Designing an antibody Fv against ribosomal protein eL14

The target is large ribosomal subunit protein eL14 from Methanococcus maripaludis: MAAIEVGRVCIKTLGREAGNTCVIVEVLDKNFVVIDGSVKRRRCNLKHVEPTDKKVDLEKAASTEEVKLALDAAGLL

The starting Fv, numbered sequentially along each chain, is: VH: QVQLVQSGAEVKKPGASVKVSCKASGYTFTDYYMHWVRQAPGQGLEWMGRIDADNGATKYAPRLQDRVTMTRDTSTSTVYMELSSLRSEDTAVYYCARSKVYFGSLDYWGQGTTVTVSS VL: DVVMTQSPLSLPVTLGQPASISCKSSQSLLDDDGDNALNWFQQRPGQSPRRLIYELPYRSSGVPDRFSGSGSGTDFTLKISRVEAEDVGVYYCMQHFHDPQTFGQGTRLEIK

Structure prediction before any mutation:
Amino acid sequence: MAAIEVGRVCIKTLGREAGNTCVIVEVLDKNFVVIDGSVKRRRCNLKHVEPTDKKVDLEKAASTEEVKLALDAAGLL
Amino acid sequence: QVQLVQSGAEVKKPGASVKVSCKASGYTFTDYYMHWVRQAPGQGLEWMGRIDADNGATKYAPRLQDRVTMTRDTSTSTVYMELSSLRSEDTAVYYCARSKVYFGSLDYWGQGTTVTVSS
Amino acid sequence: DVVMTQSPLSLPVTLGQPASISCKSSQSLLDDDGDNALNWFQQRPGQSPRRLIYELPYRSSGVPDRFSGSGSGTDFTLKISRVEAEDVGVYYCMQHFHDPQTFGQGTRLEIK
């Protein structure tokens, strides 16, 4: 069971960026996170992502470029 | 425990300026926006603007943008709202309220500061 | 500016009975994902506003489950399933999707 946490790789399931790989960069509350990656960095309703069993290591305050590098290194871009 | 503590009541004459402070505690100050919302006696709520506590960037309501200035001091976790060229219709309770940078939703509010503008 | 219109403006309710407050926006509040940037606040007499509902329909922490929000796009409703004495106050909807953020004019809830 995949935890909702910083570094969790997800697939966006709804909206214009549906199907795109993203990663959680911040947990805001029980309903919302901040995502980045093959999506524009923004808040996102947890109902609109599907967490995978993959996780990447992210430093605190990781930039979008750092997020994309981490995903690329994991073969997920 | 999140707290927003505002400065005390002010009485001003028309044409003067007022500066209200809002001191934050119990959270990482620079992760949030601080908003200002005012309420004239017996009236509803009016959004005045917000400031990004991290970088100081502001957005003001168009109706007030010529008269309002918001600043912050990260060393004291304090936001300031200054309203110039005061008129009697500026008599109101002024609230600070925070939101996460990715939300505009106002989750915690200060106690309010009464500003009275009278001749 | 986006106009937020509440009805009724005054709402007398018998204790223990349901209450319903309407909020309509002059423009859609739906984002690309179908989420609504609509919030509800309660202001008890002499107090600061308190957030009840955020990013409709989510209830803020510590808010009783007798409060619920519904609606989408331009039409929104706040419901109180069983009004209690502590619910007296003014209720405001607020949108933050369009600049500037704007509030409804308020609905005063009273116990009759």
């Amino acid at each position: 069971m995949a935890a909702i946490e910083v570094g969790r790789v997800c697939i966006k399931t709804l909206g214009r960026e549906a199907g795109n790989t993203c990663v959680i960069v911040e947990v805001l509350d029980k309903n919302f996170v901040v995502i980045d990656g093959s999506v524009k960095r923004r808040r996102c309703n947890l109902k609109h992502v599907e967490p995978t069993d993959k996780k990447v290591d992210l430093e605190k305050a990781a930039s979008t470029e750092e997020v994309k590098l981490a995903l690329d290194a994991a073969g997920l871009l | 425990q999140v707290q927003l503590v505002q400065s005390g009541a002010e009485v001003k004459k028309p044409g003067a300026s007022v500066k209200v402070s809002c001191k934050a505690s119990g959270y990482t100050f620079t992760d949030y926006y601080m908003h200002w919302v005012r309420q004239a006696p017996g009236q509803g709520l009016e959004w005045m603007g917000r400031i990004d506590a991290d970088n100081g960037a502001t957005k003001y309501a168009p109706r007030l943008q010529d008269r309002v200035t918001m600043t912050r001091d990260t060393s004291t976790s304090t936001v300031y709202m200054e309203l110039s060229s005061l008129r009697s219709e500026d008599t109101a309770v002024y609230y600070c309220a925070r939101s996460k940078v990715y939300f505009g939703s106002l989750d915690y509010w200060g106690q309010g500061t009464t500003v009275t503008v009278s001749s | 500016d986006v106009v937020m219109t509440q009805s009724p403006l005054s709402l007398p309710v018998t204790l223990g009975q349901p209450a319903s407050i309407s909020c309509k926006s002059s423009q859609s509040l739906l984002d690309d994902d179908g989420d609504n940037a609509l919030n509800w606040f309660q202001q008890r007499p002499g107090q600061s506003p308190r957030r009840l509902i955020y990013e409709l329909p989510y209830r803020s922490s510590g808010v009783p489950d007798r409060f619920s929000g519904s609606g989408s796009g331009t039409d929104f409703t706040l419901k109180i399933s069983r009004v209690e004495a502590e619910d007296v106050g003014v209720y405001y909807c607020m949108q933050h999707f369009h600049d500037p953020q704007t509030f409804g004019q308020g609905t005063r809830l009273e116990i009759k």

Every structure and outcome here is a computed prediction, and none has been confirmed by experiment.

What happens when heavy F103->L trades an aromatic ring in CDR-H3 for a smaller, branched side chain? The mutant outperforms the start in silico and becomes the best design so far. Leucine still rests against target L28 and F32 but gives up R43. Nearby, heavy Y102 gains target L28 and R42, and heavy K100 exchanges its salt bridge to target E26 for a hydrogen bond to the L28 backbone. A compact residue may let the loop settle better.

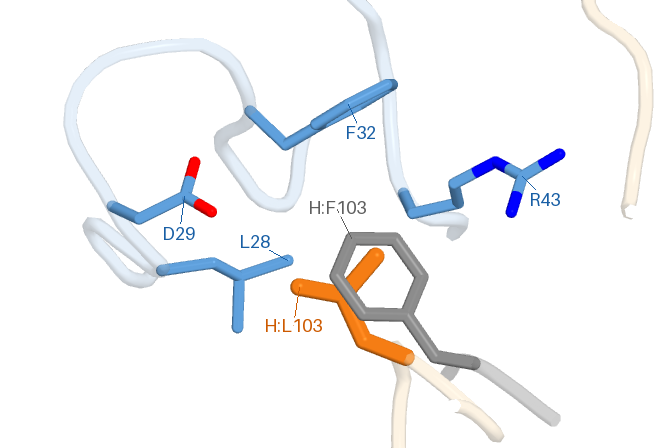
Heavy F103->L beside target L28, F32 and R43, with the old side chain gray, the new one orange and target residues blue. Here and below, any dashes link polar atoms that lie close in one sampled model; the discussion ignores those that don't recur across predictions.

Does a longer acid in CDR-L1, light D33->E, make a difference? The mutant comes out about level and is set aside. Both acids form salt bridges with target K12 and R42. Glutamate adds hydrogen bonds to target H48, without a net benefit.

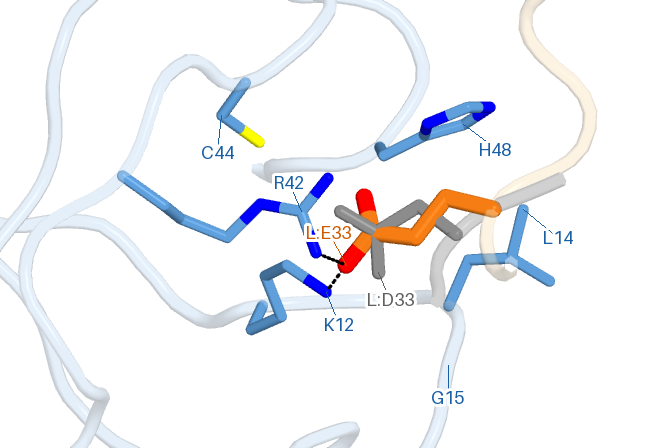
Light D33->E with target K12, R42 and H48.

What about removing a positive charge from CDR-L2 with light R59->Q? Performance is essentially unchanged, so arginine stays. Neither side chain keeps a consistent contact with the target, which may be why the exchange matters little.

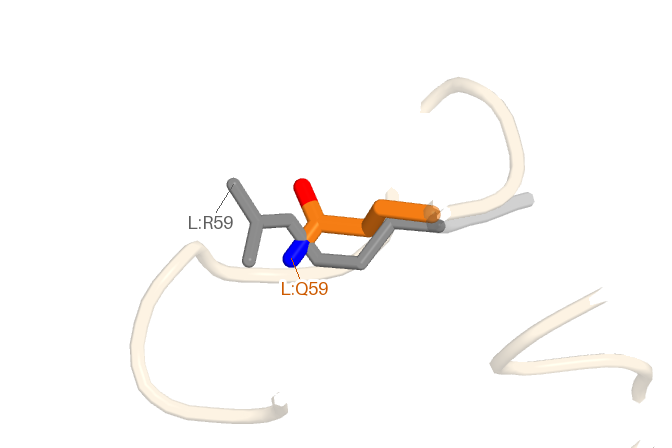
Light R59->Q, with no target residue close enough to draw.

How does CDR-L1 take light D35->I together with light A37->D? This pair underperforms badly in silico and is dropped. Light D35 had hydrogen-bonded to target N45 and H48, while light A37 just grazed target R43. The mutant cannot be placed reliably on the target. Isoleucine's side chain cannot make those hydrogen bonds, but either substitution could be responsible.

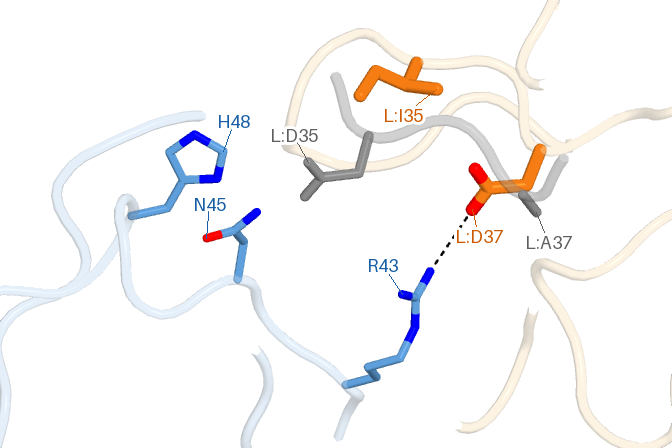
Light D35->I and A37->D with target R43, N45 and H48.

Would a larger ring suit CDR-L2, as in light Y58->W? In silico it underperforms the best design so far. Tryptophan keeps tyrosine's contacts with target N31 and F32 and reaches K47, but loses the hydrogen bond to N45. Heavy L103 also leaves target F32. The extra surface seems a poor trade for tyrosine's hydroxyl and fit.

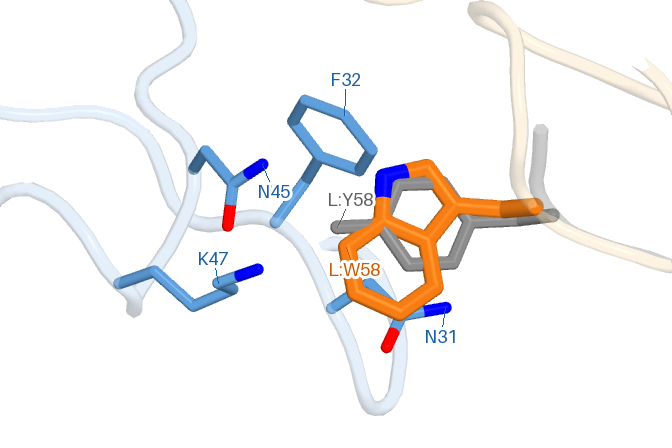
Light Y58->W with target N31, F32, N45 and K47.

And the same exchange in CDR-H3, heavy Y102->W? This mutant also underperforms in silico, and tyrosine stays. Either ring lies against target L28, V34, R41 and R42, so the contacts do not explain the difference.

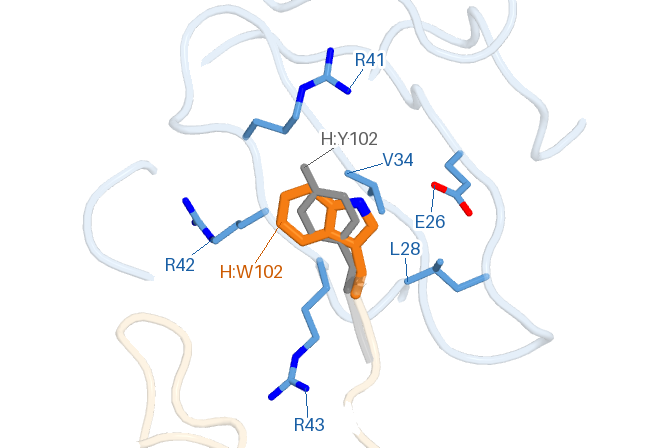
Heavy Y102->W with target L28, V34, R41 and R42.

Can an acid stand in for the CDR-L2 tyrosine, with light Y58->D? The mutant underperforms by a wide margin in silico. No dependable binding arrangement emerges. Aspartate probably cannot cover target N31 and F32 or reach N45 as tyrosine does, even though the nearby target K47 offers an opposite charge.

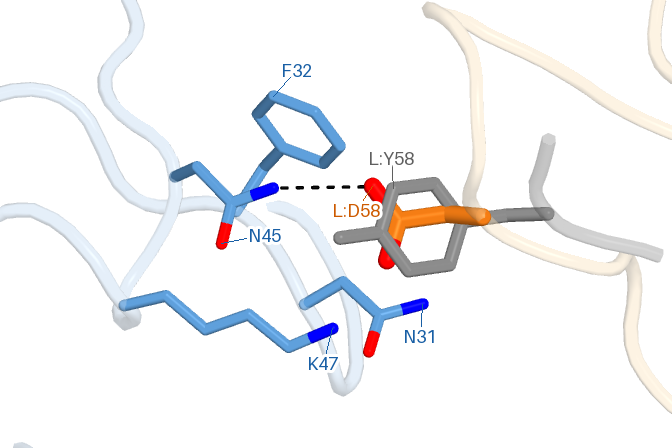
Light Y58->D with target N31, F32, N45 and K47.

What if heavy Y102->I puts a branched hydrophobic residue in CDR-H3? The result severely underperforms in silico. Its position on the target is uncertain, so new contacts cannot be assigned. Hydrophobicity alone appears unable to replace tyrosine's spread across target L28, V34, R41 and R42.

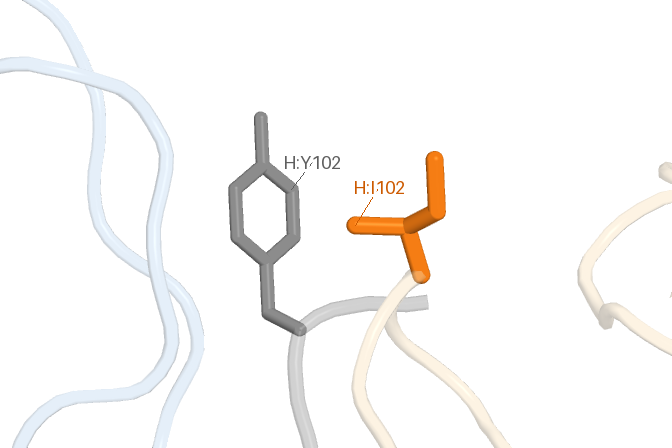
Heavy Y102->I, with the old binder laid onto the new pose and no target residue near enough to draw.

How does a charge fare there, with heavy Y102->D? It underperforms the best design so far in silico. Aspartate holds none of tyrosine's contacts, and neighboring heavy L103 loses target L28 and F32. With tryptophan, isoleucine and aspartate all rejected, tyrosine's particular shape and hydroxyl may be what suits this site.

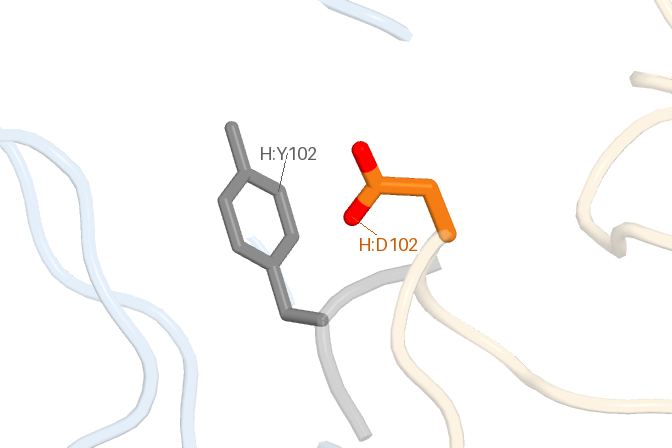
Heavy Y102->D, with the old binder overlaid on the new pose and no target residue within drawing range.

What comes of adding an acid to CDR-L1 through light L30->E? The mutant slightly outperforms in silico and is carried forward. Neither residue steadily touches the target. Elsewhere, light D33 meets target H48, and heavy K100 returns from the target L28 backbone to E26. The benefit may be indirect, perhaps from extra negative charge on a loop facing basic residues.

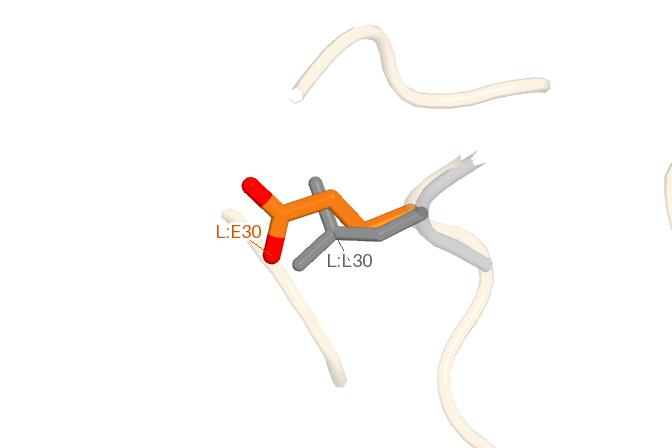
Light L30->E, with no target residue close enough to show.

Could a large ring replace a CDR-L1 acid, as in light D33->W? In silico, the mutant underperforms, so aspartate remains. Tryptophan touches target K12, I35, R42, C44 and H48, but forfeits the salt bridges to K12 and R42. Light D31 also loses its bridge to target R43. Since glutamate is tolerated here, charge seems more valuable than broad contact.

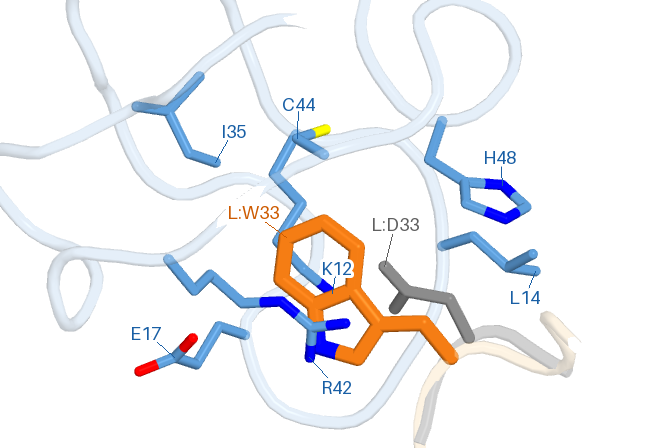
Light D33->W with target K12, I35, R42, C44 and H48.

What does a ring do farther along CDR-L1, with light A37->Y? This substitution outperforms in silico and joins the best design so far. Where alanine only brushed target R43, tyrosine lies against it and forms a hydrogen bond. Heavy L103 and light E55 also close in on that arginine, although light D31 loses its salt bridge to it. Tyrosine plausibly fills spare room while giving the arginine a polar partner.

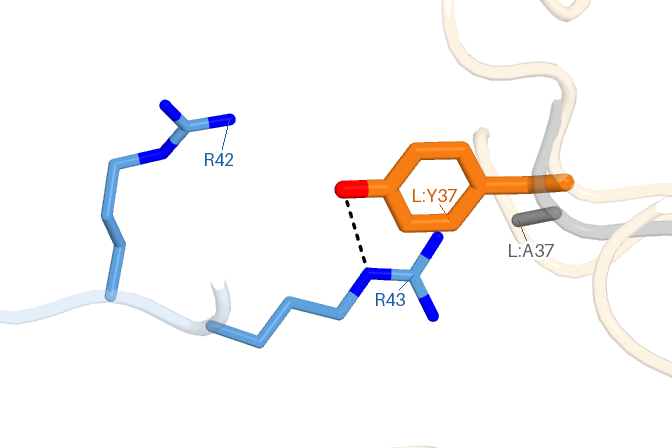
Light A37->Y with target R42 and R43.

What follows when light D32->Q, D35->T and Y37->W arrive together in CDR-L1? The combination underperforms heavily in silico and is discarded. Hydrogen bonds vanish from light 32 to the target R16 backbone, from light 35 to target H48, and from light 37 to target R43. Instead, glutamine touches target R42, threonine meets F32, and tryptophan covers F32 and R43. Lost charge and hydrogen bonding may be the cause, but no single substitution can be blamed.

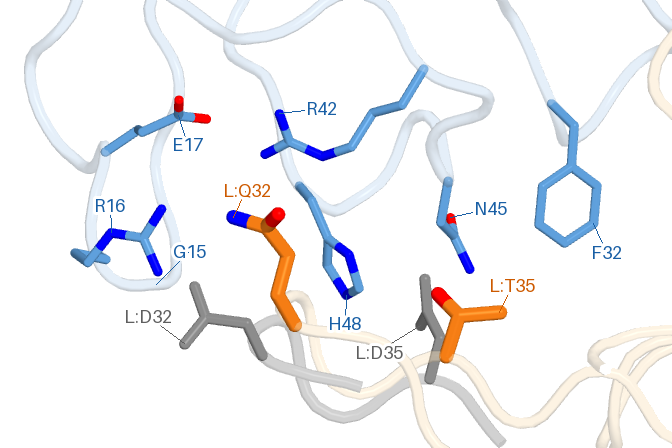
Light D32->Q and D35->T with target R16, F32, R42 and H48.

How does the design respond to a framework substitution, light Y54->G? It greatly underperforms in silico, and tyrosine is retained. That tyrosine hydrogen-bonds to target D29 and N31 and leans on D29 and F32, all of which glycine abandons. Heavy Y102 and L103 lose their contacts with target arginines too, suggesting that this framework residue supports the wider interface.

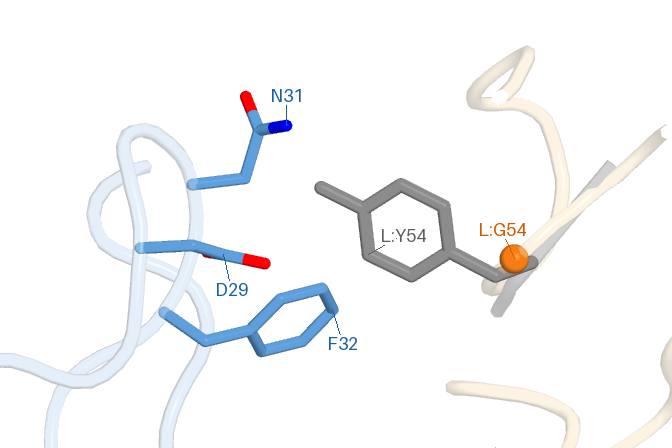
Light Y54->G with target D29, N31 and F32.

What does more bulk in CDR-H3 bring, with heavy L103->W? By a large margin, the mutant underperforms in silico. Tryptophan adds target L28 and D29 to leucine's contacts with F32 and R43. However, heavy Y102 loses target L28 and R42, and light Y37 loses its hydrogen bond to target R43. Leucine has now done better than both phenylalanine and tryptophan, consistent with large rings displacing their neighbors.

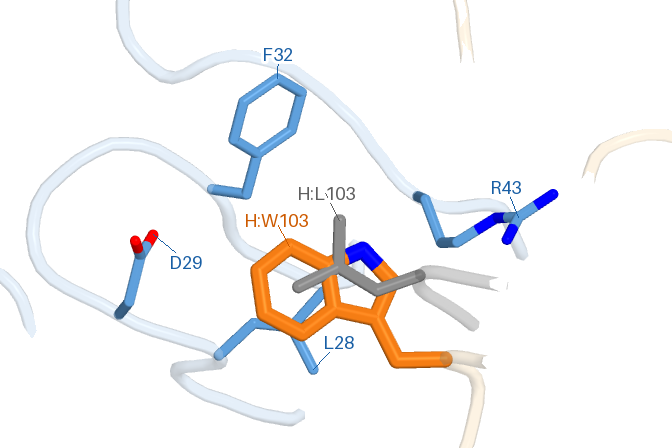
Heavy L103->W with target L28, D29, F32 and R43.

Does the choice of basic residue in CDR-H3 matter, as in heavy K100->R? The mutant roughly ties the best design so far and is not kept. Arginine preserves lysine's contact with target L28 and adds a salt bridge to E26. That bridge apparently earns little, perhaps because pairing charges also costs them contact with water.

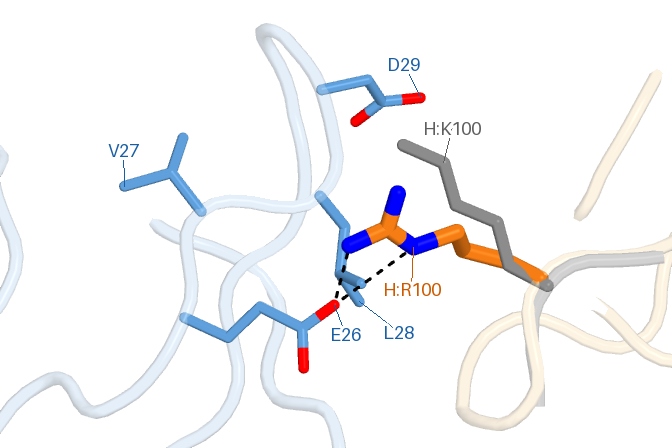
Heavy K100->R with target E26 and L28.

What if heavy K100->Q is left out of consideration and light D33->E is tested in the present background? Once more there is no appreciable change, and aspartate stays. Glutamate keeps the salt bridges to target K12 and R42 and hydrogen-bonds to H48, but light Y37 loses its hydrogen bond to target R43. The gain and loss may cancel.

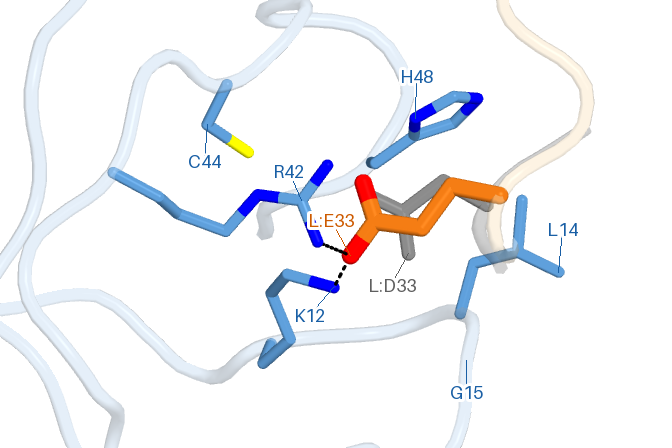
Light D33->E beside target K12, R42 and H48.

How do heavy K100->Q, light D33->E and light R59->Q behave as a set? Together they narrowly outperform in silico, and all are kept. Heavy Q100 stays against target L28 and adds a hydrogen bond to its backbone. Light E33 retains the salt bridges and hydrogen-bonds to target H48, while light Q59 remains off the interface. Both light substitutions were neutral alone, but the heavy one is never isolated, so credit belongs to the set.

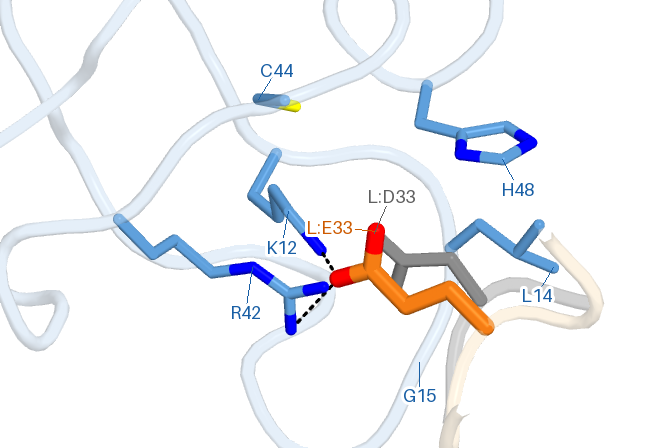
Light D33->E among target K12, R42 and H48.

What is the effect of heavy G104->E in CDR-H3 paired with light L56->A in CDR-L2? The mutant outperforms the best design so far in silico, and both substitutions are adopted. Neither position has a lasting target contact before or after. Heavy L103 regains target L28 and loses a backbone hydrogen bond to target R43. The loops may have shifted, but the contacts neither explain the gain nor show which substitution supplies it.

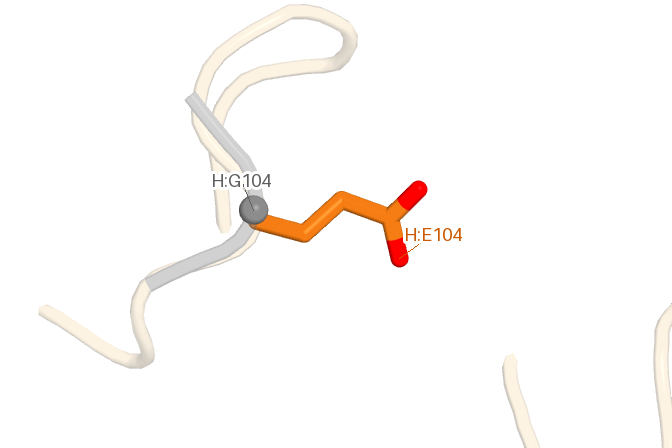
Heavy G104->E, with no target residue near enough to show.

This mutant is the overall best and far outperforms the start in silico. It carries heavy K100->Q, F103->L and G104->E, with light L30->E, D33->E, A37->Y, L56->A and R59->Q: VH: QVQLVQSGAEVKKPGASVKVSCKASGYTFTDYYMHWVRQAPGQGLEWMGRIDADNGATKYAPRLQDRVTMTRDTSTSTVYMELSSLRSEDTAVYYCARSQVYLESLDYWGQGTTVTVSS VL: DVVMTQSPLSLPVTLGQPASISCKSSQSLEDDEGDNYLNWFQQRPGQSPRRLIYEAPYQSSGVPDRFSGSGSGTDFTLKISRVEAEDVGVYYCMQHFHDPQTFGQGTRLEIK

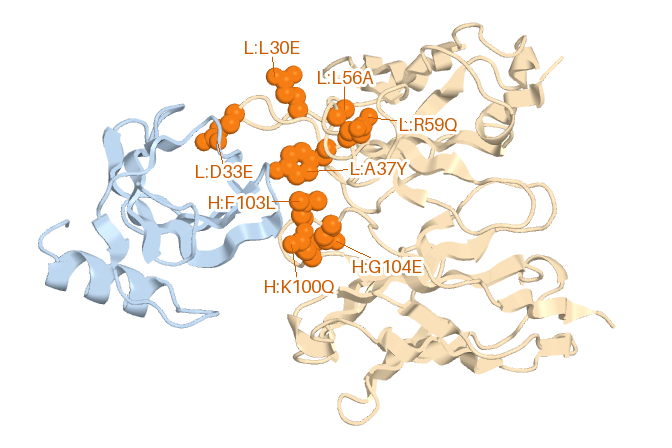
The whole final complex, with the target pale blue, the binder pale orange and side chains that differ from the start as orange spheres.

What, then, does this target want from a binder? The predictions favor a fitted cover for its hydrophobic L28, F32 and V34, supplied by tyrosine at heavy 102 and a compact leucine at heavy 103. They favor tyrosines that combine ring contact with hydrogen bonding: light 37 at target R43, light 54 at target D29, N31 and F32, and light 58 at target N31, F32 and N45. Acids at light 31, 32, 33 and 55 complement target K12, R42 and R43, with either acid serving at light 33. Light D35 offers a hydrogen bond to target N45, as heavy Q100 does to the target L28 backbone.

For predicted binding, avoid replacing those tyrosines, stripping acids from CDR-L1, or installing tryptophan merely to enlarge the interface. In these models, a side chain that touches more of the target can still make a poorer design when it sacrifices a polar partner or disturbs its neighbors.